# Fitting a nanobody to a FinO-like protein

This site on the bacterial fertility inhibition FinO-like protein mixes greasy and polar side chains along exposed strands, with lysines nearby. A binder has to cover the hydrophobic parts while compensating any polar groups it takes out of water.

Target sequence: MPVVGKMEVIIKISEFPEDVKTITNNWKEFVVEADGKQITITAKPKMFNKIEQAKQQFPQWVAAINGKIGDMDEKGFSLVDASIQVFEKKPKPEAATQLAS

Starting nanobody: QVQLQESGGGLVQAGGSLRLSCAASGSISSMYFMGWYRQAPGKQREFVAISAGDFTYDAGSVKGRFTISRDNAKNTVYLQMNSLEPEDTAVYYCNVNTSDDEYWGQGTQVTVSA

Predicted starting complex, target first:
Amino acid sequence: MPVVGKMEVIIKISEFPEDVKTITNNWKEFVVEADGKQITITAKPKMFNKIEQAKQQFPQWVAAINGKIGDMDEKGFSLVDASIQVFEKKPKPEAATQLAS
Amino acid sequence: QVQLQESGGGLVQAGGSLRLSCAASGSISSMYFMGWYRQAPGKQREFVAISAGDFTYDAGSVKGRFTISRDNAKNTVYLQMNSLEPEDTAVYYCNVNTSDDEYWGQGTQVTVSA
């Protein structure tokens, strides 16, 4: 018998997803490639709007995405009912001037 | 519905430390993020730090000085603030982000005197 465990999955992206689909109830669906897997993410409009707003407001940004792991296939898995939080990504002033090499 | 209660703010001298707490209660059955934002007088609210499980991320302006941590059993997030500077003076807001909605606390004042 397998032991009972707890899984936590965080997907991080810094680019706006391509080919975003609108599905039932105006939910958004998009695919992220992470660690060689295709992760199909579904999120409610209010959560997806955070990424849209970040793209409009920040030249660099990060979205952190978690959710429930759903269906799996040979390419990857789905991450359903996602929660999305977005942050502006600012380069460190000292690091930006020193990392020219 | 999620209710948030912040505590731990106050007045502290520059170089000092404070620890903020935010306890979440209510219907928090989905995966979620907890974190901290702040708003200084006359400025826009800005991101400070966020936690989800073992994942953490903090703003560059507080990196190395502030540490976010989380007690999942109590649905409580903490912000340990060290080496405080007068520019850290602000109202600090707890934030919880679920799959459905985003929730904010009422805020706790942190004042850092020179």

Every structure and binding outcome here is a prediction from a modeled interface, not a measurement. Numbering runs sequentially along each chain. Swapped residues always belong to the nanobody, and the residues they touch belong to the target.

## The strand around Ser83 and Gln85

The first mutant takes tyrosine 32 to glutamine and asparagine 95 to arginine. Tyr32 grazes Asn66 and Ser83, while Asn95 hydrogen-bonds to Gln85. The pair is predicted to be harmful. No reliable pose emerges, perhaps because arginine is too long for this spot.

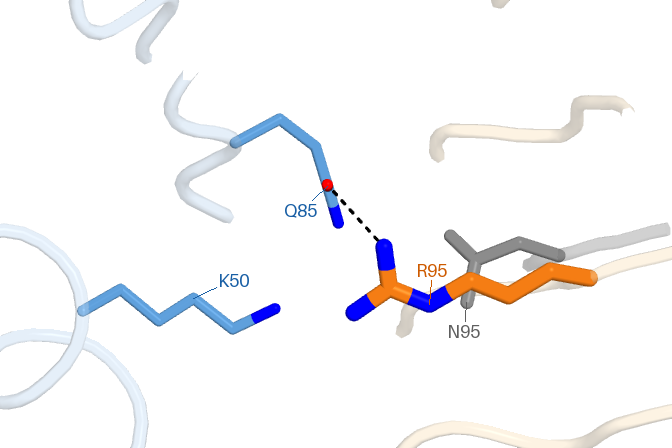
Asparagine 95 to arginine near target Lys50 and Gln85, with the old side chain gray, the new one orange and target residues blue. In every panel, a dashed line is a polar contact in that particular model; the text goes by what most predictions agree on, which may be fewer bonds.

Next come methionine 31 to leucine, asparagine 95 to proline and asparagine 97 to glycine. Met31 lies against Asn66 and Gly67, Asn95 bonds to Gln85, and Asn97 touches Met47 and hydrogen-bonds to Lys50, Ser83 and Ile84. These swaps are expected to hurt. Leu31 and Pro95 find no steady partner and Gly97 only brushes the strand, so lost contact is the likely cost.

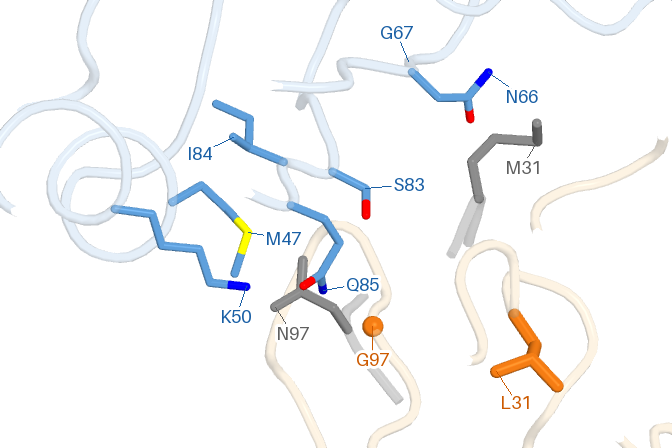
Asparagine 97 to glycine and methionine 31 to leucine, with target Lys50, Asn66 and Ser83.

Another mutant combines phenylalanine 33 to tyrosine, asparagine 97 to methionine and threonine 98 to aspartate. Phe33 nestles among Ile10, Ala64, Asn66 and Ser83 through Gln85, while the other two make backbone hydrogen bonds with Ser83. Predicted binding diminishes sharply. The model cannot place the nanobody reliably, so contacts offer no explanation.

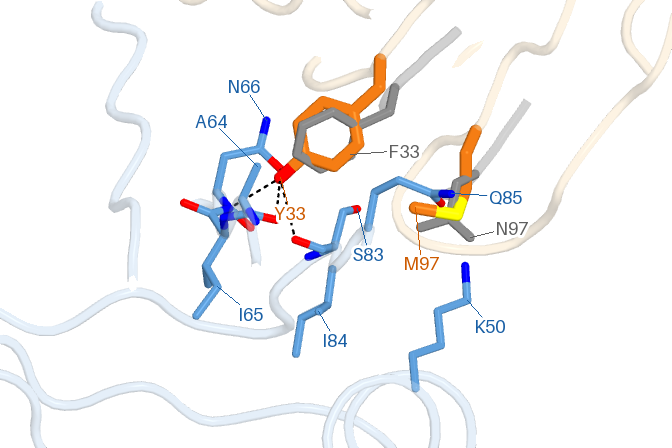
Phenylalanine 33 to tyrosine and asparagine 97 to methionine, with target Ala64, Asn66 and Ser83.

## The Ile10 patch and the lysines

Still on the starting sequence, we have serine 30 to threonine, phenylalanine 55 to tryptophan and glutamate 102 to aspartate. Ser30 has no steady partner, Phe55 in CDR2 covers Ile10 and Ala64, and Glu102 in CDR3 pairs with Lys50. The set is predicted to boost binding and becomes the working design. Trp55 also reaches Lys12, and Asp102 keeps the salt bridge while adding a hydrogen bond to Gln85. Either gain might outweigh the hydrogen bonds that binder Asn97 and Thr98 lose.

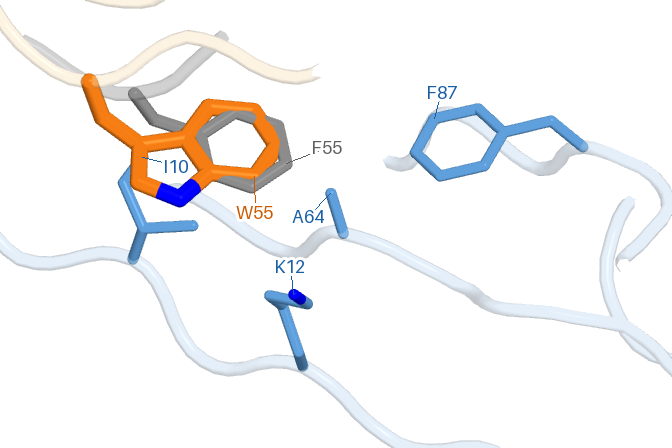
Phenylalanine 55 to tryptophan, with target Ile10, Lys12 and Ala64.

Onto this go asparagine 97 to glycine and aspartate 100 to glutamate. Asn97 now touches Gln85 and bonds to the Ile84 backbone, and Asp100 forms a salt bridge with Lys44. The swaps are expected to help, and both carry forward. Gly97 makes little contact and Glu100 simply rests on Lys44, but binder Thr98 regains its backbone bond to Ser83. Glycine may let the loop settle against the strand.

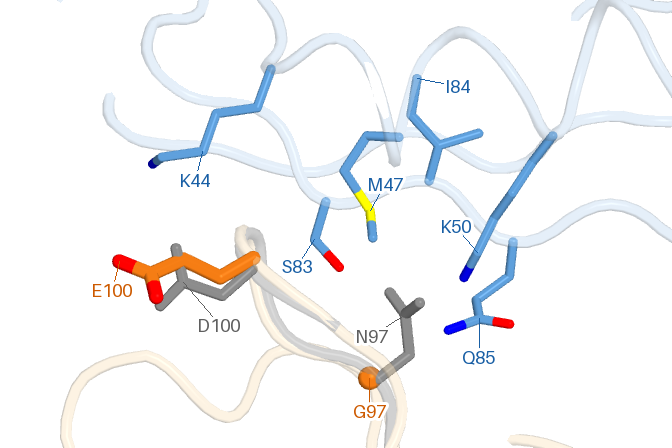
Asparagine 97 to glycine and aspartate 100 to glutamate, with target Lys44, Ser83 and Gln85.

## CDR1 and CDR3 across the strands

The following mutant takes phenylalanine 33 to glycine and glycine 97 to histidine. The Phe33 ring spans Ile10, Ala64 through Asn66, Ser83 and Gln85, and Gly97 skims the latter two. This is predicted to be very harmful. No dependable pose remains, plausibly because one swap leaves a cavity while the other adds crowding.

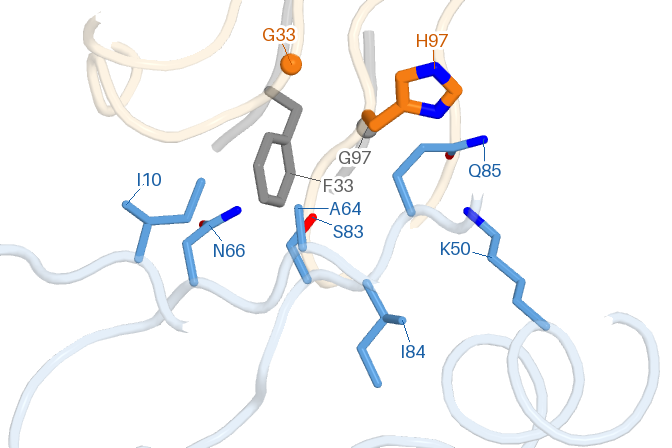
Phenylalanine 33 to glycine and glycine 97 to histidine, with target Ile10, Ala64 and Gln85.

Phenylalanine 33 to tyrosine returns, now with aspartate 101 to methionine. Phe33 covers the strands, and Asp101 pairs with Lys46. The combination is expected to hurt badly. The placement is uncertain, though burying a hydroxyl and removing a charge partner could both be costly.

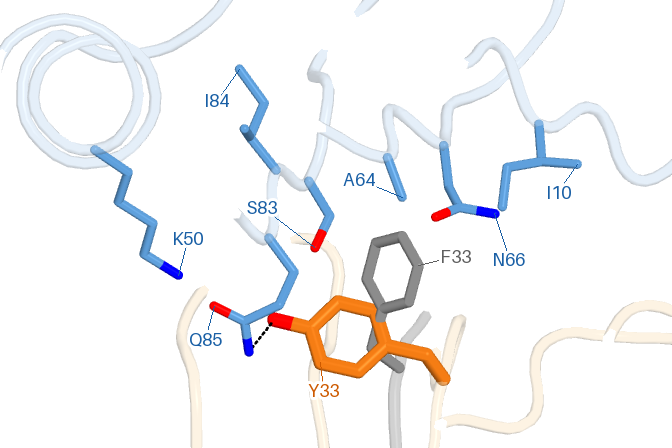
Phenylalanine 33 to tyrosine, with target Ile10, Ala64 and Asn66.

Then come tyrosine 32 to phenylalanine, phenylalanine 33 to valine and aspartate 101 to tyrosine. In the working design Tyr32 leans on Asn66, Gly67 and Ser83, beside the patch under Phe33, and Asp101 holds Lys46. A large loss of binding is predicted. No convincing complex forms, and valine may be too short to replace the ring.

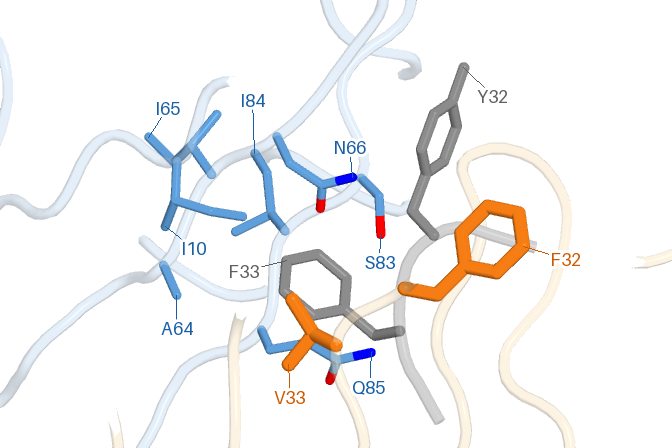
Phenylalanine 33 to valine and tyrosine 32 to phenylalanine, with target Ala64, Asn66 and Ser83.

Tyrosine 32 to arginine is paired with aspartate 102 to leucine, altering the ring over Asn66 and the acid that links Lys50 and Gln85. The mutant is predicted to be harmless but no better, and the working design stays. Arg32 preserves the packing and bonds to the Asp81 backbone, while Leu102 rests against Lys50. Gains and losses may cancel.

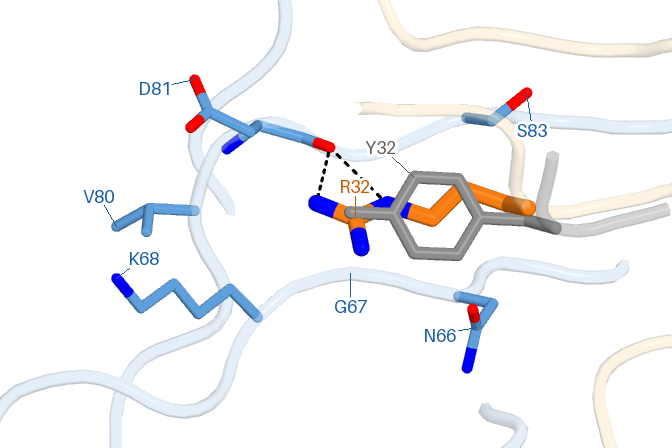
Tyrosine 32 to arginine, with target Asn66, Gly67 and Asp81.

With phenylalanine 33 to histidine and aspartate 102 to glutamine, the swaps fall on the ring over Ala64 and the partner of Lys50. They are predicted to diminish binding greatly. There is no trustworthy pose, but a polar imidazole probably suits Ile10 and Ala64 poorly.

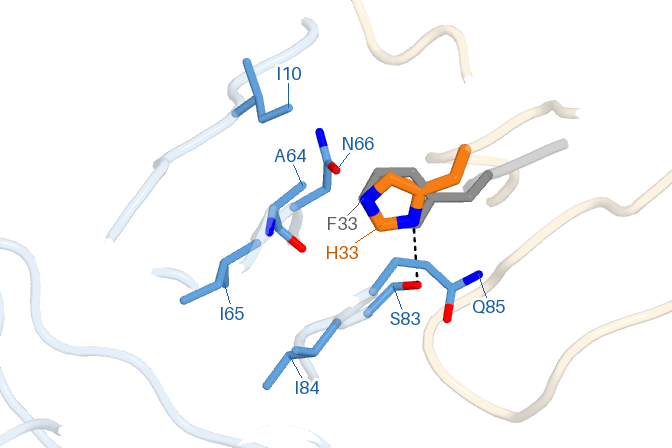
Phenylalanine 33 to histidine, with target Ile10, Ala64 and Gln85.

The next mutant carries phenylalanine 33 to leucine, glycine 97 to tyrosine and glutamate 100 to valine. The old residues respectively cover the strands, graze Ser83 and Gln85, and touch Lys44. Severe harm is expected. The nanobody finds no clear seat, possibly because tyrosine cannot fit where glycine does.

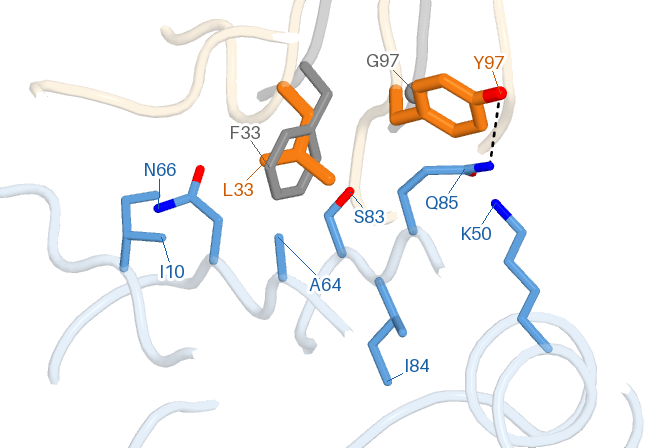
Phenylalanine 33 to leucine and glycine 97 to tyrosine, with target Ala64, Ser83 and Gln85.

## The Glu8 and Asp81 loops and the surface between

Here the swaps are glycine 53 to leucine, aspartate 54 to glutamate and serine 99 to threonine. Gly53 brushes Glu8, Asp54 makes a backbone bond to it, and Ser99 hydrogen-bonds to Asp81. Together they are predicted to be harmful. Leu53 meets Glu8, Glu54 still faces that like charge, and Thr99 bonds to Lys44 instead. Binder Trp55 also loses Lys12, which may contribute.

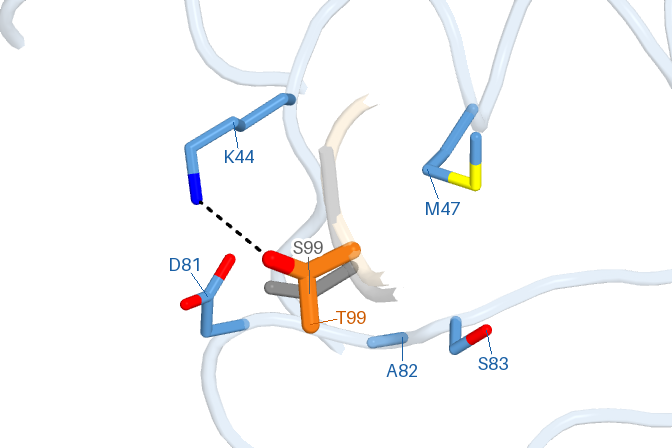
Serine 99 to threonine, with target Lys44 and Asp81.

Tyrosine 32 to alanine and phenylalanine 33 to leucine replace the neighboring rings over Asn66 and Ser83. This is expected to hurt a great deal. Ala32 hardly reaches Asn66, Leu33 touches only Ile84 and Gln85, and backbone bonds to Glu8 and Ser83 disappear. The smaller side chains apparently cannot span the surface.

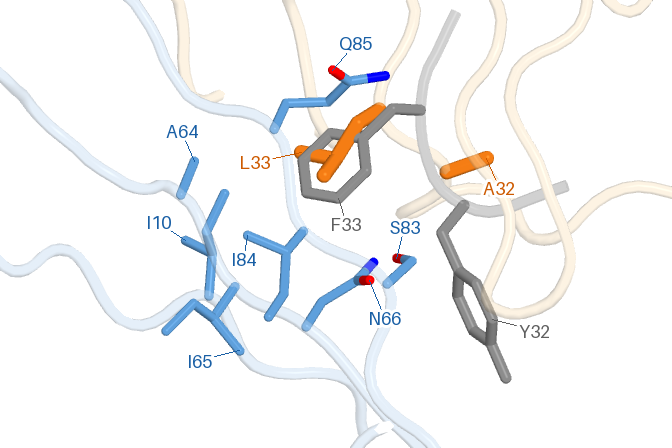
Phenylalanine 33 to leucine and tyrosine 32 to alanine, with target Ile10, Asn66 and Gln85.

## The helix bearing Lys46 and Lys50

Tyrosine 32 to histidine comes with aspartate 101 to glutamate and aspartate 102 to asparagine. Tyr32 lies on Asn66, and the acids pair with Lys46 and Lys50. Binding is predicted to diminish. Glu101 keeps its salt bridge, but His32 has no steady contact and Asn102 retains only Gln85, and either loss could be responsible.

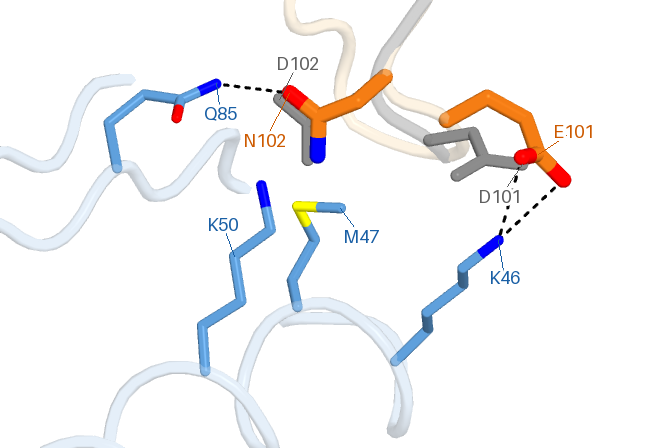
Aspartate 102 to asparagine and aspartate 101 to glutamate, with target Lys46, Lys50 and Gln85.

Glycine 97 to threonine, aspartate 101 to histidine and aspartate 102 to glutamate alter the light touch on Ser83 and both lysine partners. The mutant is predicted to be strongly harmful. Thr97 reaches Met47 and Gln85, and Glu102 holds Lys50. The likelier costs are the missing Lys46 salt bridge and the lost backbone bond from binder Thr98 to Ser83.

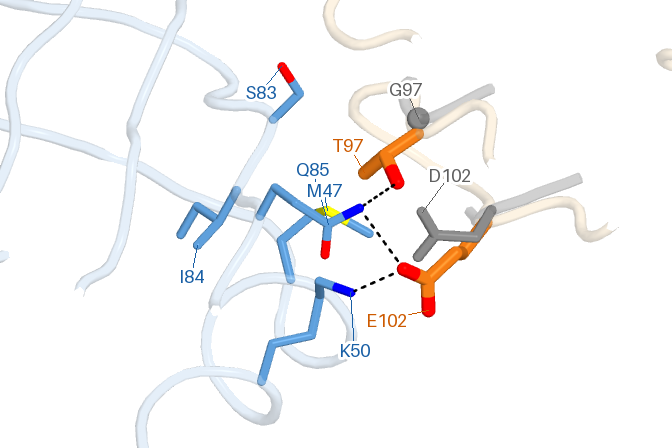
Glycine 97 to threonine and aspartate 102 to glutamate, with target Met47, Lys50 and Gln85.

## Around Asn66 and Gln85

Now take tyrosine 32 to aspartate and asparagine 95 to histidine. Tyr32 covers Asn66, Gly67 and Ser83, while Asn95 only just reaches Gln85. The pair is predicted to be helpful and joins the working design. Asp32 has no steady partner, but His95 sits against Gln85 and binder Met31 gains Glu8 and Ile10. The benefit may come from fuller packing at 95, a rearranged CDR1, or both.

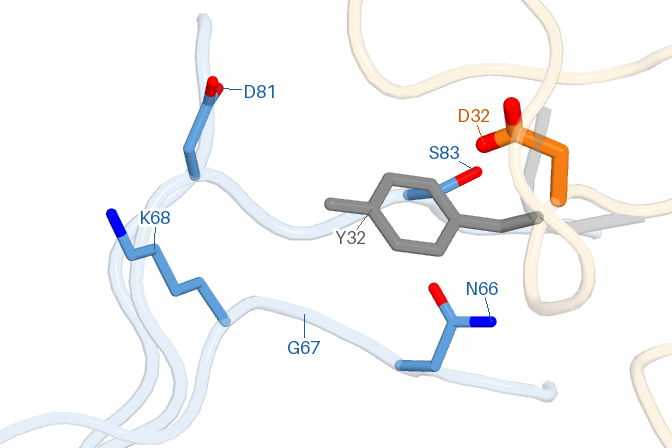
Tyrosine 32 to aspartate, with target Asn66, Gly67 and Ser83.

On that background come methionine 31 to proline and aspartate 102 to threonine. Met31 touches Glu8 and Ile10 and makes a backbone bond to Asn66, while Asp102 links Lys50 and Gln85. These swaps are expected to hurt severely. Pro31 merely rests on Asn66, and Thr102 offers Lys50 only a hydrogen bond, so both loops probably lose grip.

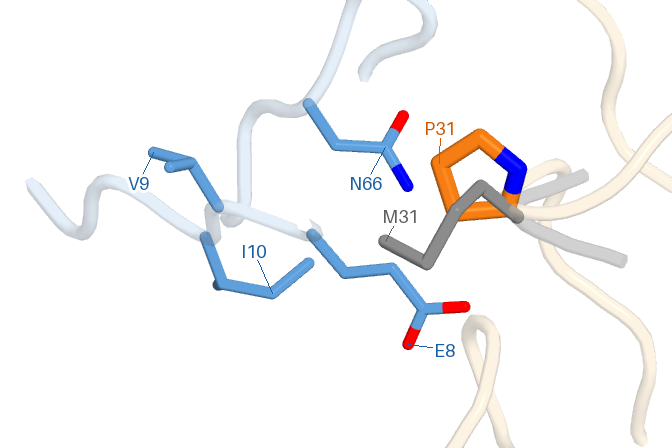
Methionine 31 to proline, with target Glu8, Ile10 and Asn66.

## The whole interface

The best design carries serine 30 to threonine, tyrosine 32 to aspartate, phenylalanine 55 to tryptophan, asparagine 95 to histidine, asparagine 97 to glycine, aspartate 100 to glutamate and glutamate 102 to aspartate. Its interface is modeled with confidence, and it is predicted to bind far better than the start.

Final nanobody: QVQLQESGGGLVQAGGSLRLSCAASGSISTMDFMGWYRQAPGKQREFVAISAGDWTYDAGSVKGRFTISRDNAKNTVYLQMNSLEPEDTAVYYCHVGTSEDDYWGQGTQVTVSA

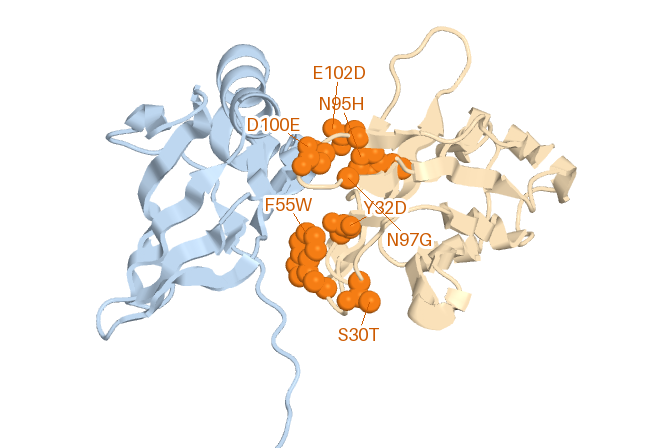
The final complex, with the target pale blue, the binder pale orange and side chains that differ from the start as orange spheres.

The predictions favor a hydrophobic cover over the target's strands. Binder Phe33 sits at its center, with Met31 and Trp55 on Ile10, and Phe47, Ile50 and Tyr57 around target Phe87. In CDR3 they favor His95 against Gln85, a small Gly97 that joins Thr98 in backbone bonds to Ser83, and Ser99 bonded to Asp81. Acids at binder positions 100, 101 and 102 complement Lys44, Lys46 and Lys50.

Binder position 32 needs no ring, and leucine at 102 is tolerated in one pairing. Because swaps always come in groups, individual effects remain inferences. Still, every mutant that replaces Phe33, removes the charge at 101 or enlarges Gly97 is predicted to bind far worse, so those are the first changes to avoid.